# Nanobody designs against a Catenuloplanes XRE-family regulator

The target is a transcriptional regulator with an XRE-family helix-turn-helix domain, from Catenuloplanes.

Target sequence: MEPIVGGSKEAVQVGHVIRTARRARGWSQSRLIDRLRRQAAEEEYRHVLPSDESFKAMVSRWENGHKVPDINYRGLLCRVLAVEPSDLGLGGS

Starting nanobody, numbered sequentially rather than by an antibody scheme: EVQLVESGGGLVQTGDSLRLSCAASGSIFKLYGLAWFRQAPGKQRELVARVSFLGETKYADFAKVRFTISRDTAKQTVYLQMSSLRPEDTAVYYCAVWRGSKYYWGQGTQVTVSS

The predicted pose of the binder on its target:
């Protein structure tokens, strides 16, 4: 058993969850970004969200398993995609 | 627009099996996690089992051996198979859907296990 190296195994699994949940809704990545912005506004999210161009790049990197979303983005993703926190690694190590 | 309809409860004897069913609306199974909870009189509602939108299952410790959650996407139904029932399993059992921040509940179905 290989130890979990930050980002690689977790990033692939998290990316799969995000892409599958988005596609099940019929959403483009741009639509996912729009929904994330709406959710952040509804929650009075305290962190600055990136430009649309940067956000598209981030979502692409997440879905392709190149980078793990930080804990705050994972929270927004859970709420927008209606997935459980453990599906995005929030309930574990 | 999510509708959850539980069925299959009833009065049974210690040692019996029951299968609870929860009918859910069409596309919900690909989009949402589903769970069974129970609430005995005077107690807090507690998780029994859940299945993620990807089909992964989790169980409370008391349920791991005796209960099985499953789903049939063709029938739009999630099941809780309960075996070796005991009087302490007496409770209202609720089907629930995870909507991103909290569960939304069905009306519940009563299970009563006589000694």
């Amino acid at each position: 058993m290989e130890p979990i190296v930050g980002g690689s195994k977790e990033a692939v699994q998290v990316g799969h969850v995000i892409r599958t949940a988005r596609r099940a809704r019929g959403w483009s990545q741009s639509r996912l970004i729009d929904r994330l912005r709406r959710q952040a506004a509804e929650e009075e999210y305290r962190h600055v969200l990136p430009s649309d161009e940067s956000f598209k790049a981030m979502v692409s990197r997440w879905e392709n398993g190149h980078k793990v979303p930080d804990i705050n983005y994972r929270g927004l993703l859970c709420r927008v995609l209606a997935v459980e926190p453990s599906d995005l690694g929030l309930g574990g190590s | 627009e999510v509708q959850l309809v539980e069925s299959g409860g009833g009065l049974v004897q210690t040692g019996d099996s029951l299968r609870l069913s929860c009918a859910a609306s069409g596309s919900i199974f690909k989009l949402y996690g589903l769970a069974w909870f129970r609430q005995a009189p005077g107690k807090q509602r507690e998780l029994v089992a859940r299945v993620s939108f990807l089909g992964e299952t989790k169980y409370a410790d008391f349920a791991k051996v005796r209960f099985t959650i499953s789903r049939d996407t063709a029938k739009q139904t999630v099941y809780l198979q309960m075996s070796s029932l005991r009087p302490e399993d007496t409770a209202v059992y609720y089907c629930a859907v995870w909507r991103g921040s909290k569960y939304y509940w069905g009306q519940g179905t009563q299970v009563t296990v006589s000694s």

All structures and effects described here are computed by a prediction model, not measured, and real binding may differ.

## Design 1: S52N

Ser52, in the nanobody's CDR2, only grazes target Asp87. With asparagine in its place, the design is predicted to bind more tightly. Asn52 lies against Asp87 and forms a hydrogen bond with it, probably because the longer side chain brings a donor within reach of the carboxylate. S52N is carried forward, making this design the parent sequence.

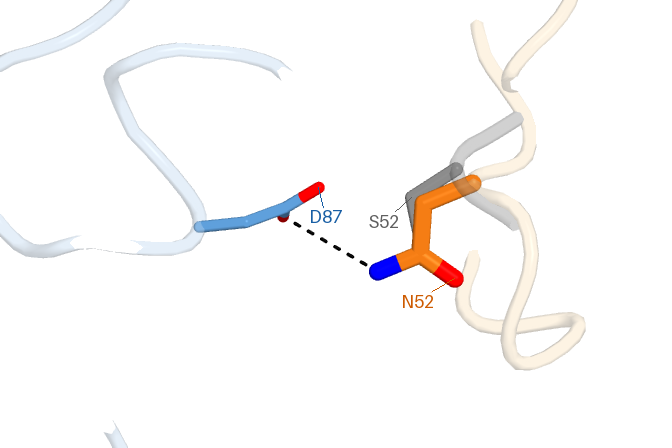
S52N beside target Asp87, with the old side chain in gray, the new one in orange and the target in blue. Each close-up shows one of several predicted models, with close polar atoms joined by dashes; the description keeps to bonds found in a majority of the models.

## Design 2: E56Y

Glu56 of CDR2 places its negative charge near that of target Asp87. Replacing it with tyrosine makes predicted binding much weaker, and the model cannot place the nanobody reliably. Removing a like charge is evidently not enough. The ring may fit poorly among its present loop neighbors, though no contacts are available to confirm this. The parent sequence is unchanged.

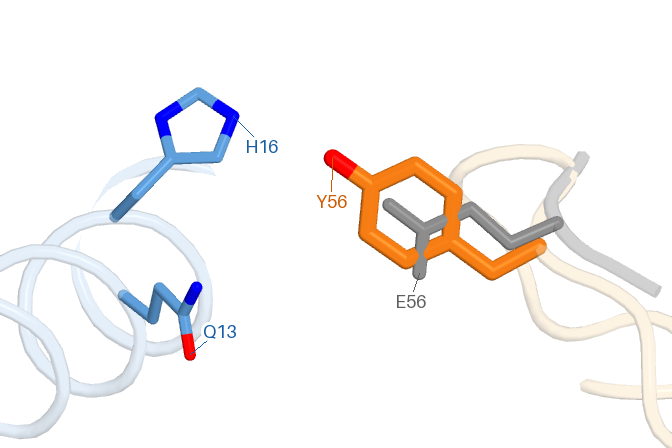
E56Y with target Gln13 and His16.

## Design 3: Y32L/F53L/G100D

Tyr32 in CDR1 rests against target Ala82, and Phe53 in CDR2 covers target Val17, Thr20, Ala21 and Val83. Gly100 in CDR3 skims target Cys78, Arg79 and Ala82. Predicted affinity decreases with the three replacements, and they are not kept.

Leu32 hardly reaches Ala82, Leu53 retains only Thr20 and Ala21, and Asp100 has no consistent partner. Elsewhere, the nanobody's Leu54 gains contact with target His16 and Val17, and its Glu56 hydrogen-bonds to target Gln13. Lost aromatic packing may outweigh these gains, but this design cannot separate the replacements.

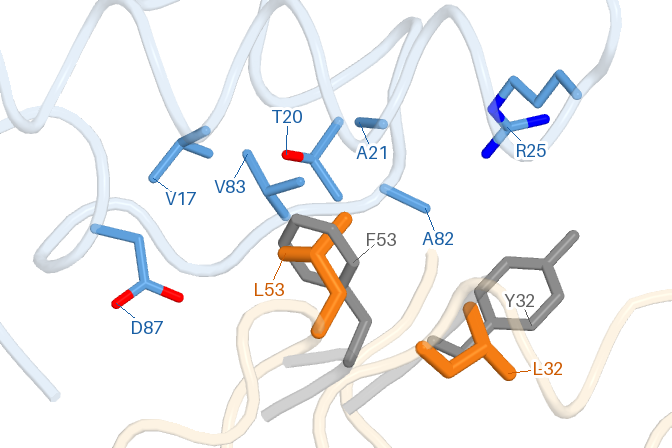
Y32L and F53L with target Val17, Thr20, Ala21, Ala82 and Val83.

## Design 4: Y32H/G100K/Y103F

In the parent sequence, Tyr32 contacts target Ala82, Gly100 lies lightly against the target around Arg79, and Tyr103 of CDR3 hydrogen-bonds to target Glu84. The combination is predicted to be strongly deleterious and is dropped. No dependable complex emerges. Phenylalanine cannot make the hydrogen bond, and lysine brings positive charge toward Arg79, so several causes are plausible.

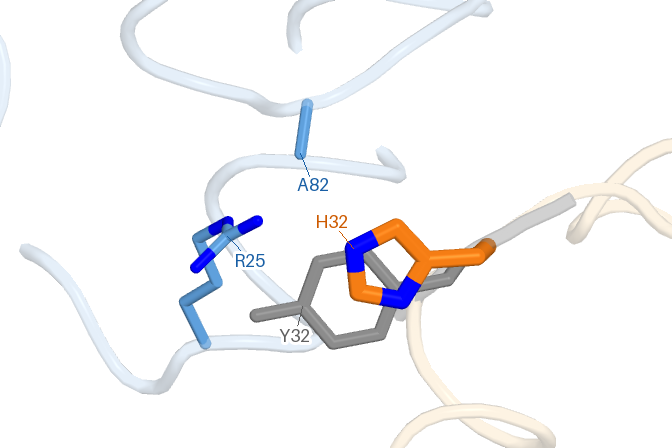
Y32H, one of the three replacements, with target Arg25 and Ala82.

## Design 5: L54S

Leu54 in CDR2 leans on Thr20, in a helix of the target. With serine here, the nanobody is predicted to bind much more weakly, and its position becomes uncertain. In the loop as it stands, a small polar side chain apparently cannot make up for the leucine's nonpolar contact. The parent sequence keeps Leu54.

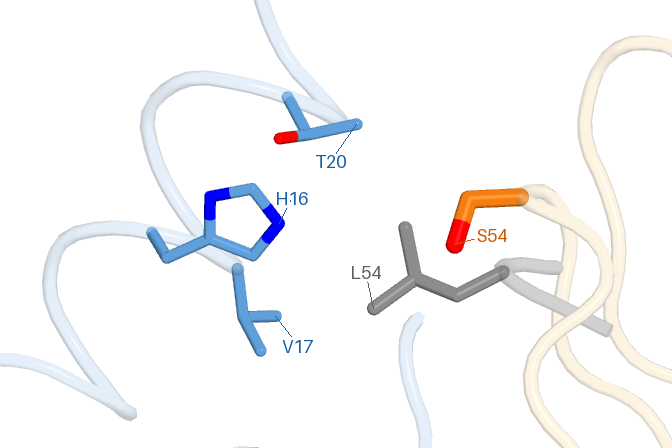
L54S with target His16, Val17 and Thr20.

## Design 6: L31I/F53L/Y103F

Leu31 of CDR1 sits against target Ala24 and Arg25, Phe53 covers the patch around target Ala21, and Tyr103 bonds to target Glu84. Although each replacement is conservative, predicted affinity decreases sharply, and none is retained. The model finds no reliable arrangement. Altered branching, a lost ring and a lost hydroxyl could each contribute.

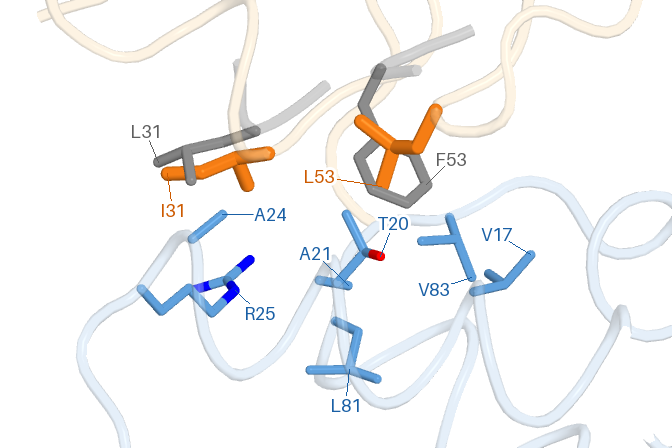
L31I and F53L with target Val17, Thr20, Ala21, Ala24, Arg25 and Val83.

## Design 7: L31F

Here the only replacement is at the nanobody's Leu31, which contacts target Ala24 and Arg25. Predicted binding is far weaker, with no trustworthy placement, so leucine stays. Phenylalanine is also hydrophobic, which suggests that this spot is sensitive to size or shape.

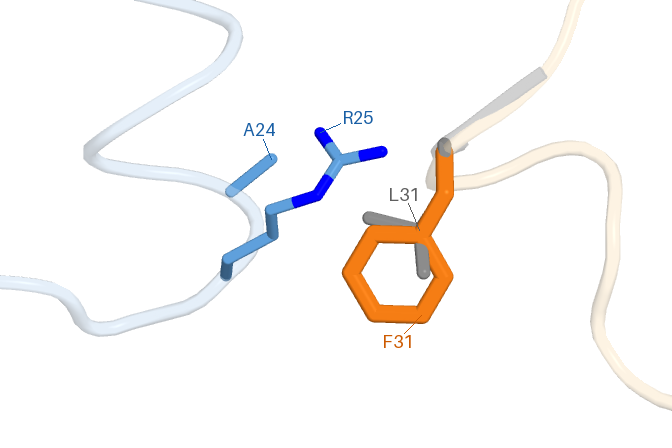
L31F with target Ala24 and Arg25.

## Design 8: F53L

The nanobody's Phe53 spans target Val17, Thr20, Ala21 and Val83. On its own, the replacement with leucine is predicted to be roughly neutral, and the parent sequence stands.

Leu53 keeps only Ala21, and the salt bridge from the nanobody's Arg50 to target Glu84 disappears. In exchange, Leu54 of the nanobody reaches target His16 and Val17, while its Lys58 hydrogen-bonds to target Ser86. The interface seems able to resettle around the smaller residue, so F53L alone is unlikely to explain designs 3 and 6.

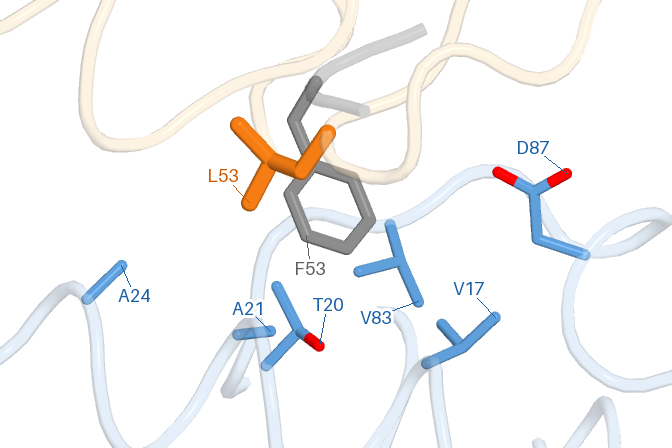
F53L with target Val17, Thr20, Ala21, Ala24 and Val83.

## Design 9: W98R

Trp98 in CDR3 lies along target Val83, Glu84 and Pro85 and hydrogen-bonds to the Val83 backbone. Arginine is predicted to be highly deleterious and is not adopted. The complex is too uncertain to yield contacts. Arginine could in principle pair with Glu84, but it probably cannot substitute for a broad, rigid ring that provides both packing and a well-aimed donor.

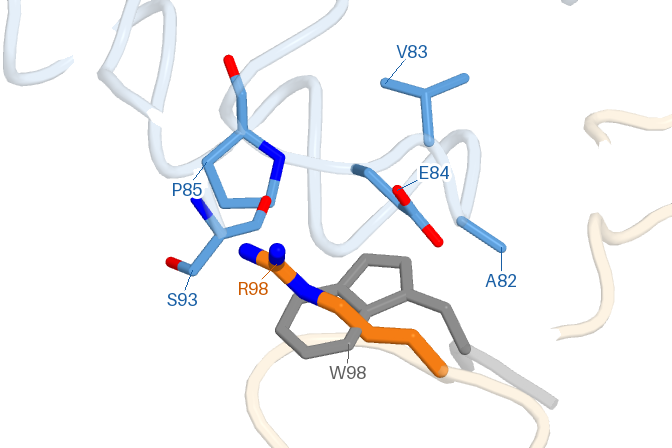
W98R laid onto the parent's pose, with target Ala82, Val83, Glu84 and Pro85.

## Design 10: E56Y/G100S/S101F

The nanobody's Glu56 is near target Asp87, while Gly100 brushes target Arg79 and Ser101 rests against it. This design is predicted to bind much more weakly and is set aside. It has no well-defined binding mode. Since E56Y alone does the same in this parent sequence, little can be learned about the two CDR3 replacements.

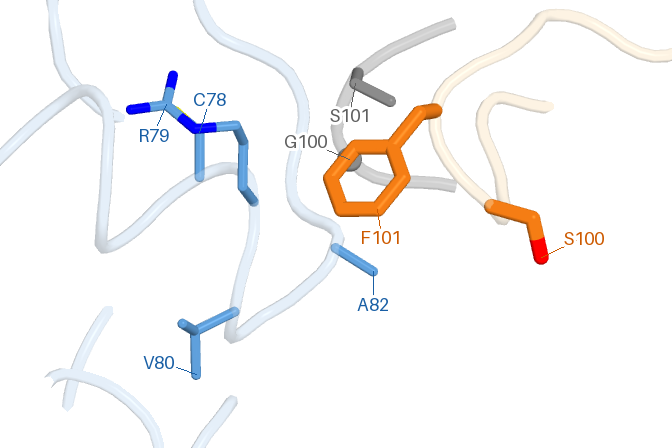
G100S and S101F with target Cys78, Arg79, Val80 and Ala82.

## Design 11: L31A

This replacement trims Leu31, the CDR1 residue against target Ala24 and Arg25, to a methyl side chain. Predicted affinity decreases steeply, the model cannot settle on a complex, and the parent sequence remains. Alanine is probably too short to fill the space. Together with L31F, this points to a narrow size preference.

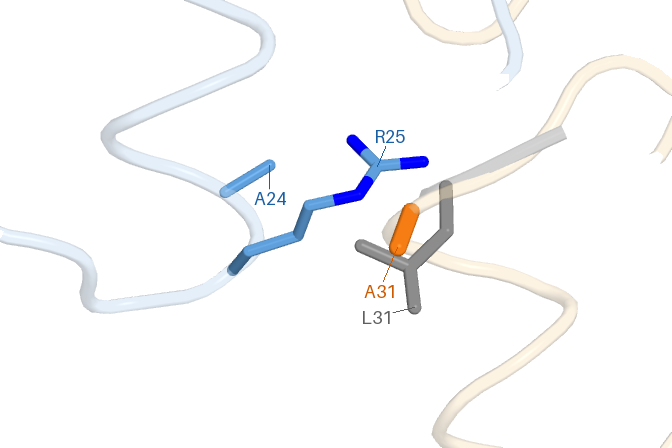
L31A with target Ala24 and Arg25.

## Design 12: L31I/L54I/Y103N

The nanobody's Leu31 and Leu54 meet the same target helix, at Ala24 and Arg25 and at Thr20 respectively, and Tyr103 bonds to target Glu84. Predicted binding is much weaker for the triple replacement, which is discarded. Its placement is unreliable. Isoleucine branches closer to the backbone than leucine, and asparagine has less reach than tyrosine, but neither effect is isolated.

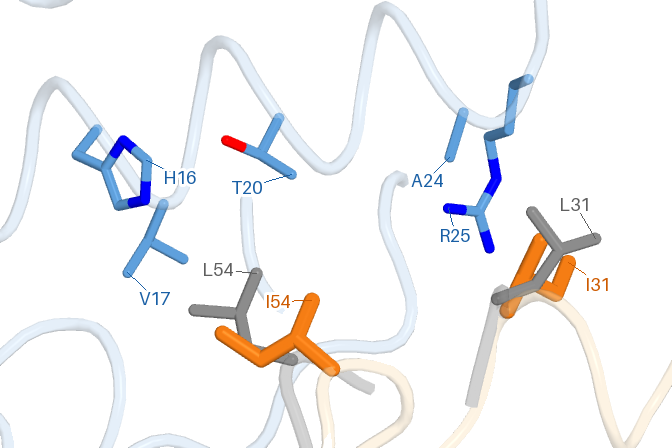
L31I and L54I laid onto the parent's pose, with target His16, Val17, Thr20, Ala24 and Arg25.

## Design 13: Y103F

This replacement removes just the hydroxyl of the nanobody's Tyr103, which hydrogen-bonds to target Glu84. The design is predicted to bind far more weakly, with no credible docked position, and tyrosine is retained. The hydroxyl therefore appears important in this parent sequence. Its loss could be enough to account for designs 4 and 6, and the missing tyrosine may also matter in design 12.

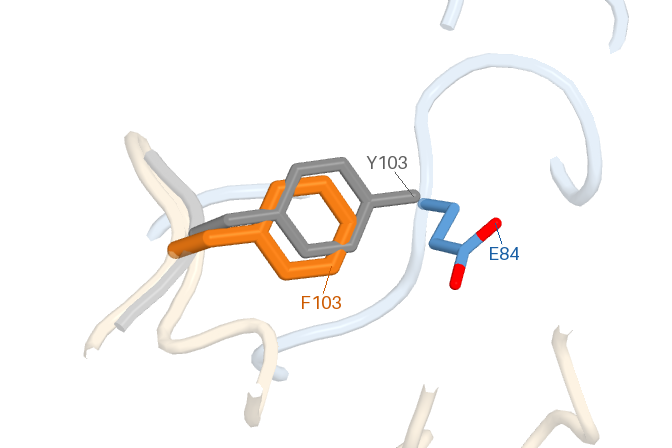
Y103F with target Glu84.

## Design 14: Y32H/E56G/S101E

One residue changes in each CDR: Tyr32 against target Ala82, Glu56 near target Asp87, and Ser101 against target Arg79. Together the replacements are predicted to be strongly deleterious, and the parent sequence is kept. Glu101 might have paired with Arg79, but no stable arrangement is found in which to check. A smaller ring at 32 and a looser loop at Gly56 are both possible causes.

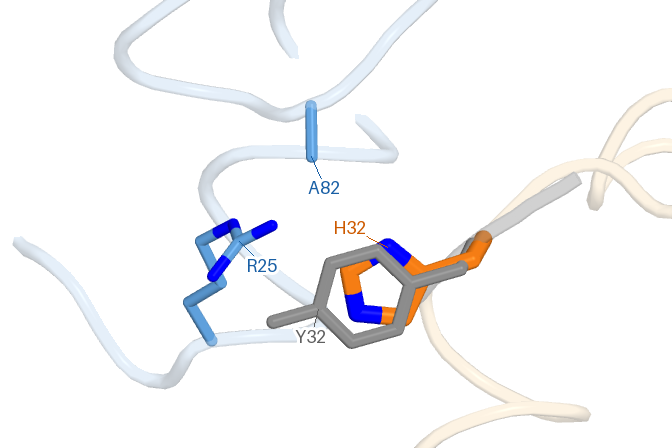
Y32H from the triple replacement, with target Arg25 and Ala82.

## Design 15: L31Y

Tyrosine takes the place of the nanobody's Leu31, next to target Ala24 and Arg25. A large decrease in predicted affinity follows, so the replacement is dropped. As with phenylalanine, the model cannot position the nanobody with confidence. The added hydroxyl offers no rescue, consistent with a ring being too bulky here.

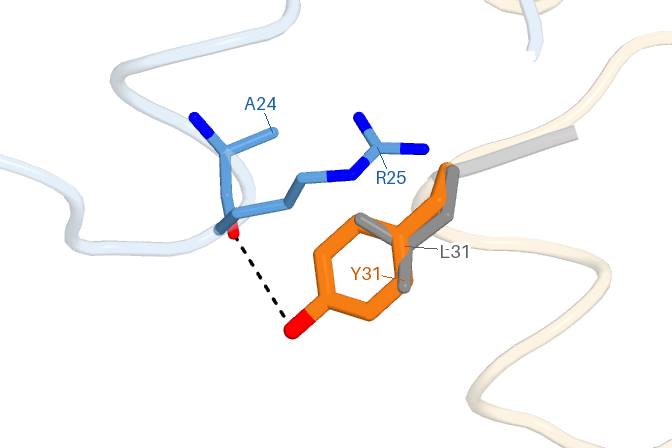
L31Y with target Ala24 and Arg25.

## Design 16: Y32I

The nanobody's Tyr32 lies against Ala82, in a loop of the target. With isoleucine, predicted binding is much weaker and the geometry of the complex is unresolved. A shorter, branched side chain probably cannot reproduce the reach and flat face of tyrosine, which stays in the parent sequence.

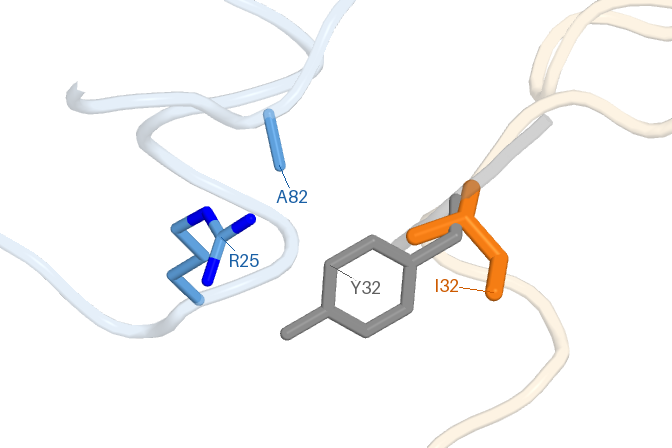
Y32I with target Arg25 and Ala82.

## Design 17: Y32H

Histidine alone now replaces Tyr32, the CDR1 contact with target Ala82. The design is predicted to bind more weakly and is not carried forward. A complex is still modelled, but His32 makes only glancing contact with Ala82, as Leu32 did in design 3. A flat ring may preserve more of the fit than isoleucine does, while still being too small to match tyrosine.

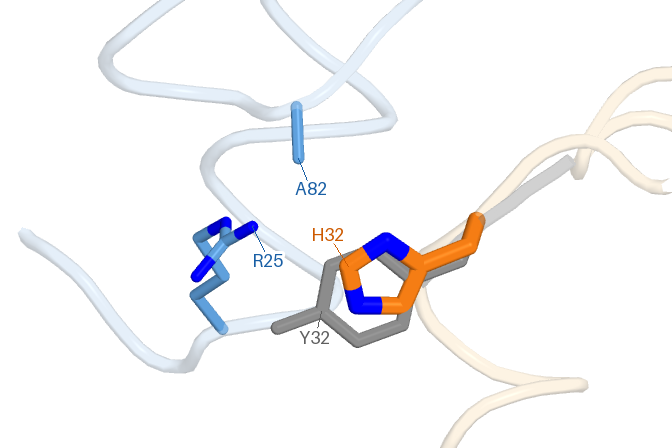
Y32H as a single replacement, with target Arg25 and Ala82.

## Design 18: F53L/L54S/E56Y

Three CDR2 residues change together: Phe53, which covers target Val17, Thr20, Ala21 and Val83; Leu54, against target Thr20; and Glu56, near target Asp87. Predicted affinity increases, and this design becomes the parent sequence.

Leu53 only skims target Thr20, Ala21 and Ala24. Ser54 nestles against target His16, hydrogen-bonding to its backbone and to Thr20. Tyr56 lies across target Gln13, His16 and Val17 and also hydrogen-bonds to His16.

Singly, F53L is predicted to be neutral, and L54S and E56Y strongly deleterious, so the gain belongs to the combination. A likely reading is that smaller residues at 53 and 54 let the loop approach the helix, where Tyr56 supplies the packing they give up. No pair is tested, so whether all three are needed is unknown.

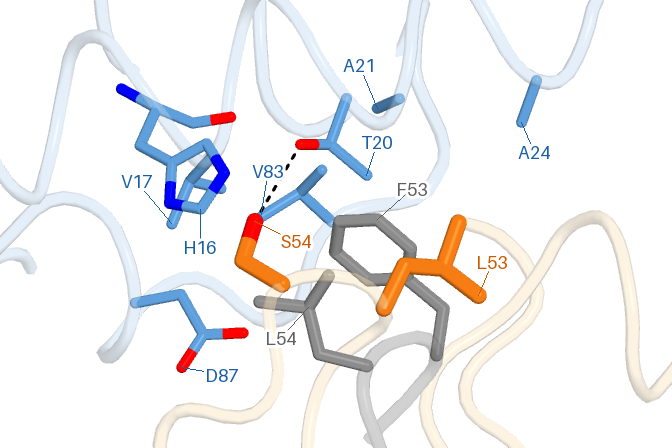
F53L and L54S with target His16, Val17, Thr20, Ala21 and Ala24.

## Design 19: G100D

In the current parent sequence, Gly100 of CDR3 makes slight contact with target Arg79 and Ala82. Aspartate here is predicted to be beneficial and is carried forward. Asp100 has no persistent target contact, so the contacts do not explain the gain. It may restrain the loop or feel a distant attraction to Arg79. Its presence in design 3, alongside other replacements and in a different parent, says little about its own effect.

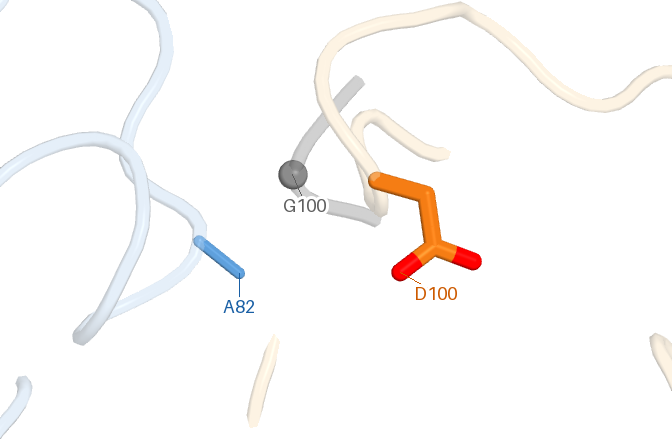
G100D with target Ala82.

## The resulting nanobody

The best design overall carries S52N/F53L/L54S/E56Y/G100D. It is predicted to bind much more tightly than the starting nanobody, with moderate confidence in the modelled interface.

Final sequence: EVQLVESGGGLVQTGDSLRLSCAASGSIFKLYGLAWFRQAPGKQRELVARVNLSGYTKYADFAKVRFTISRDTAKQTVYLQMSSLRPEDTAVYYCAVWRDSKYYWGQGTQVTVSS

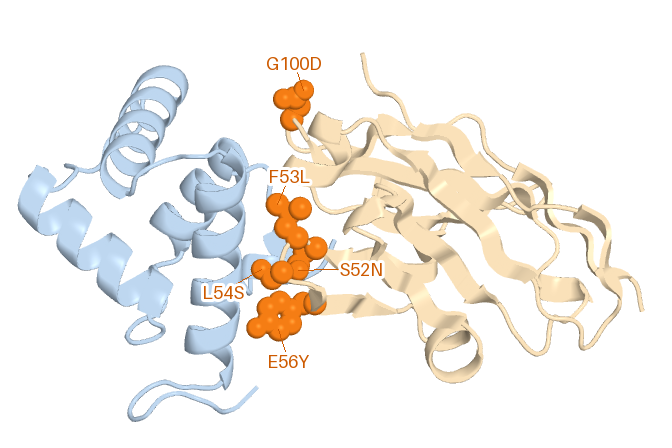
The final complex, with the target in pale blue, the nanobody in pale orange and the side chains that differ from the start as orange spheres.

## What the predictions favor for this target

Along the target helix from Gln13 to Arg25, the predictions favor closely fitted side chains. Leucine at nanobody position 31 suits target Ala24 and Arg25, whereas alanine and aromatic rings fare badly. Farther along, the nanobody's Ser54 bonds to target His16 and Thr20, and its Tyr56 covers target Gln13, His16 and Val17. These two are favored as a set with Leu53, and introducing either alone should be avoided.

The target stretch from Ala82 to Pro85 favors large aromatics: nanobody Tyr32 against Ala82, and Trp98 along Val83 to Pro85 with its backbone hydrogen bond. Smaller residues at 32 and arginine at 98 weaken predicted binding. The nanobody's Tyr103 is also best kept, although its bond to target Glu84 is not among the final design's main contacts and its role is not retested there.

Target Glu84, Ser86 and Asp87 favor donors and positive charge. In the final model, nanobody Asn52 hydrogen-bonds to Asp87, Arg50 forms salt bridges with both acids, and Arg50 and Lys58 hydrogen-bond to Ser86. Of these three positions, only 52 is tested by replacement. Aspartate at nanobody position 100 is favored with the final CDR2, though without a direct contact to explain why.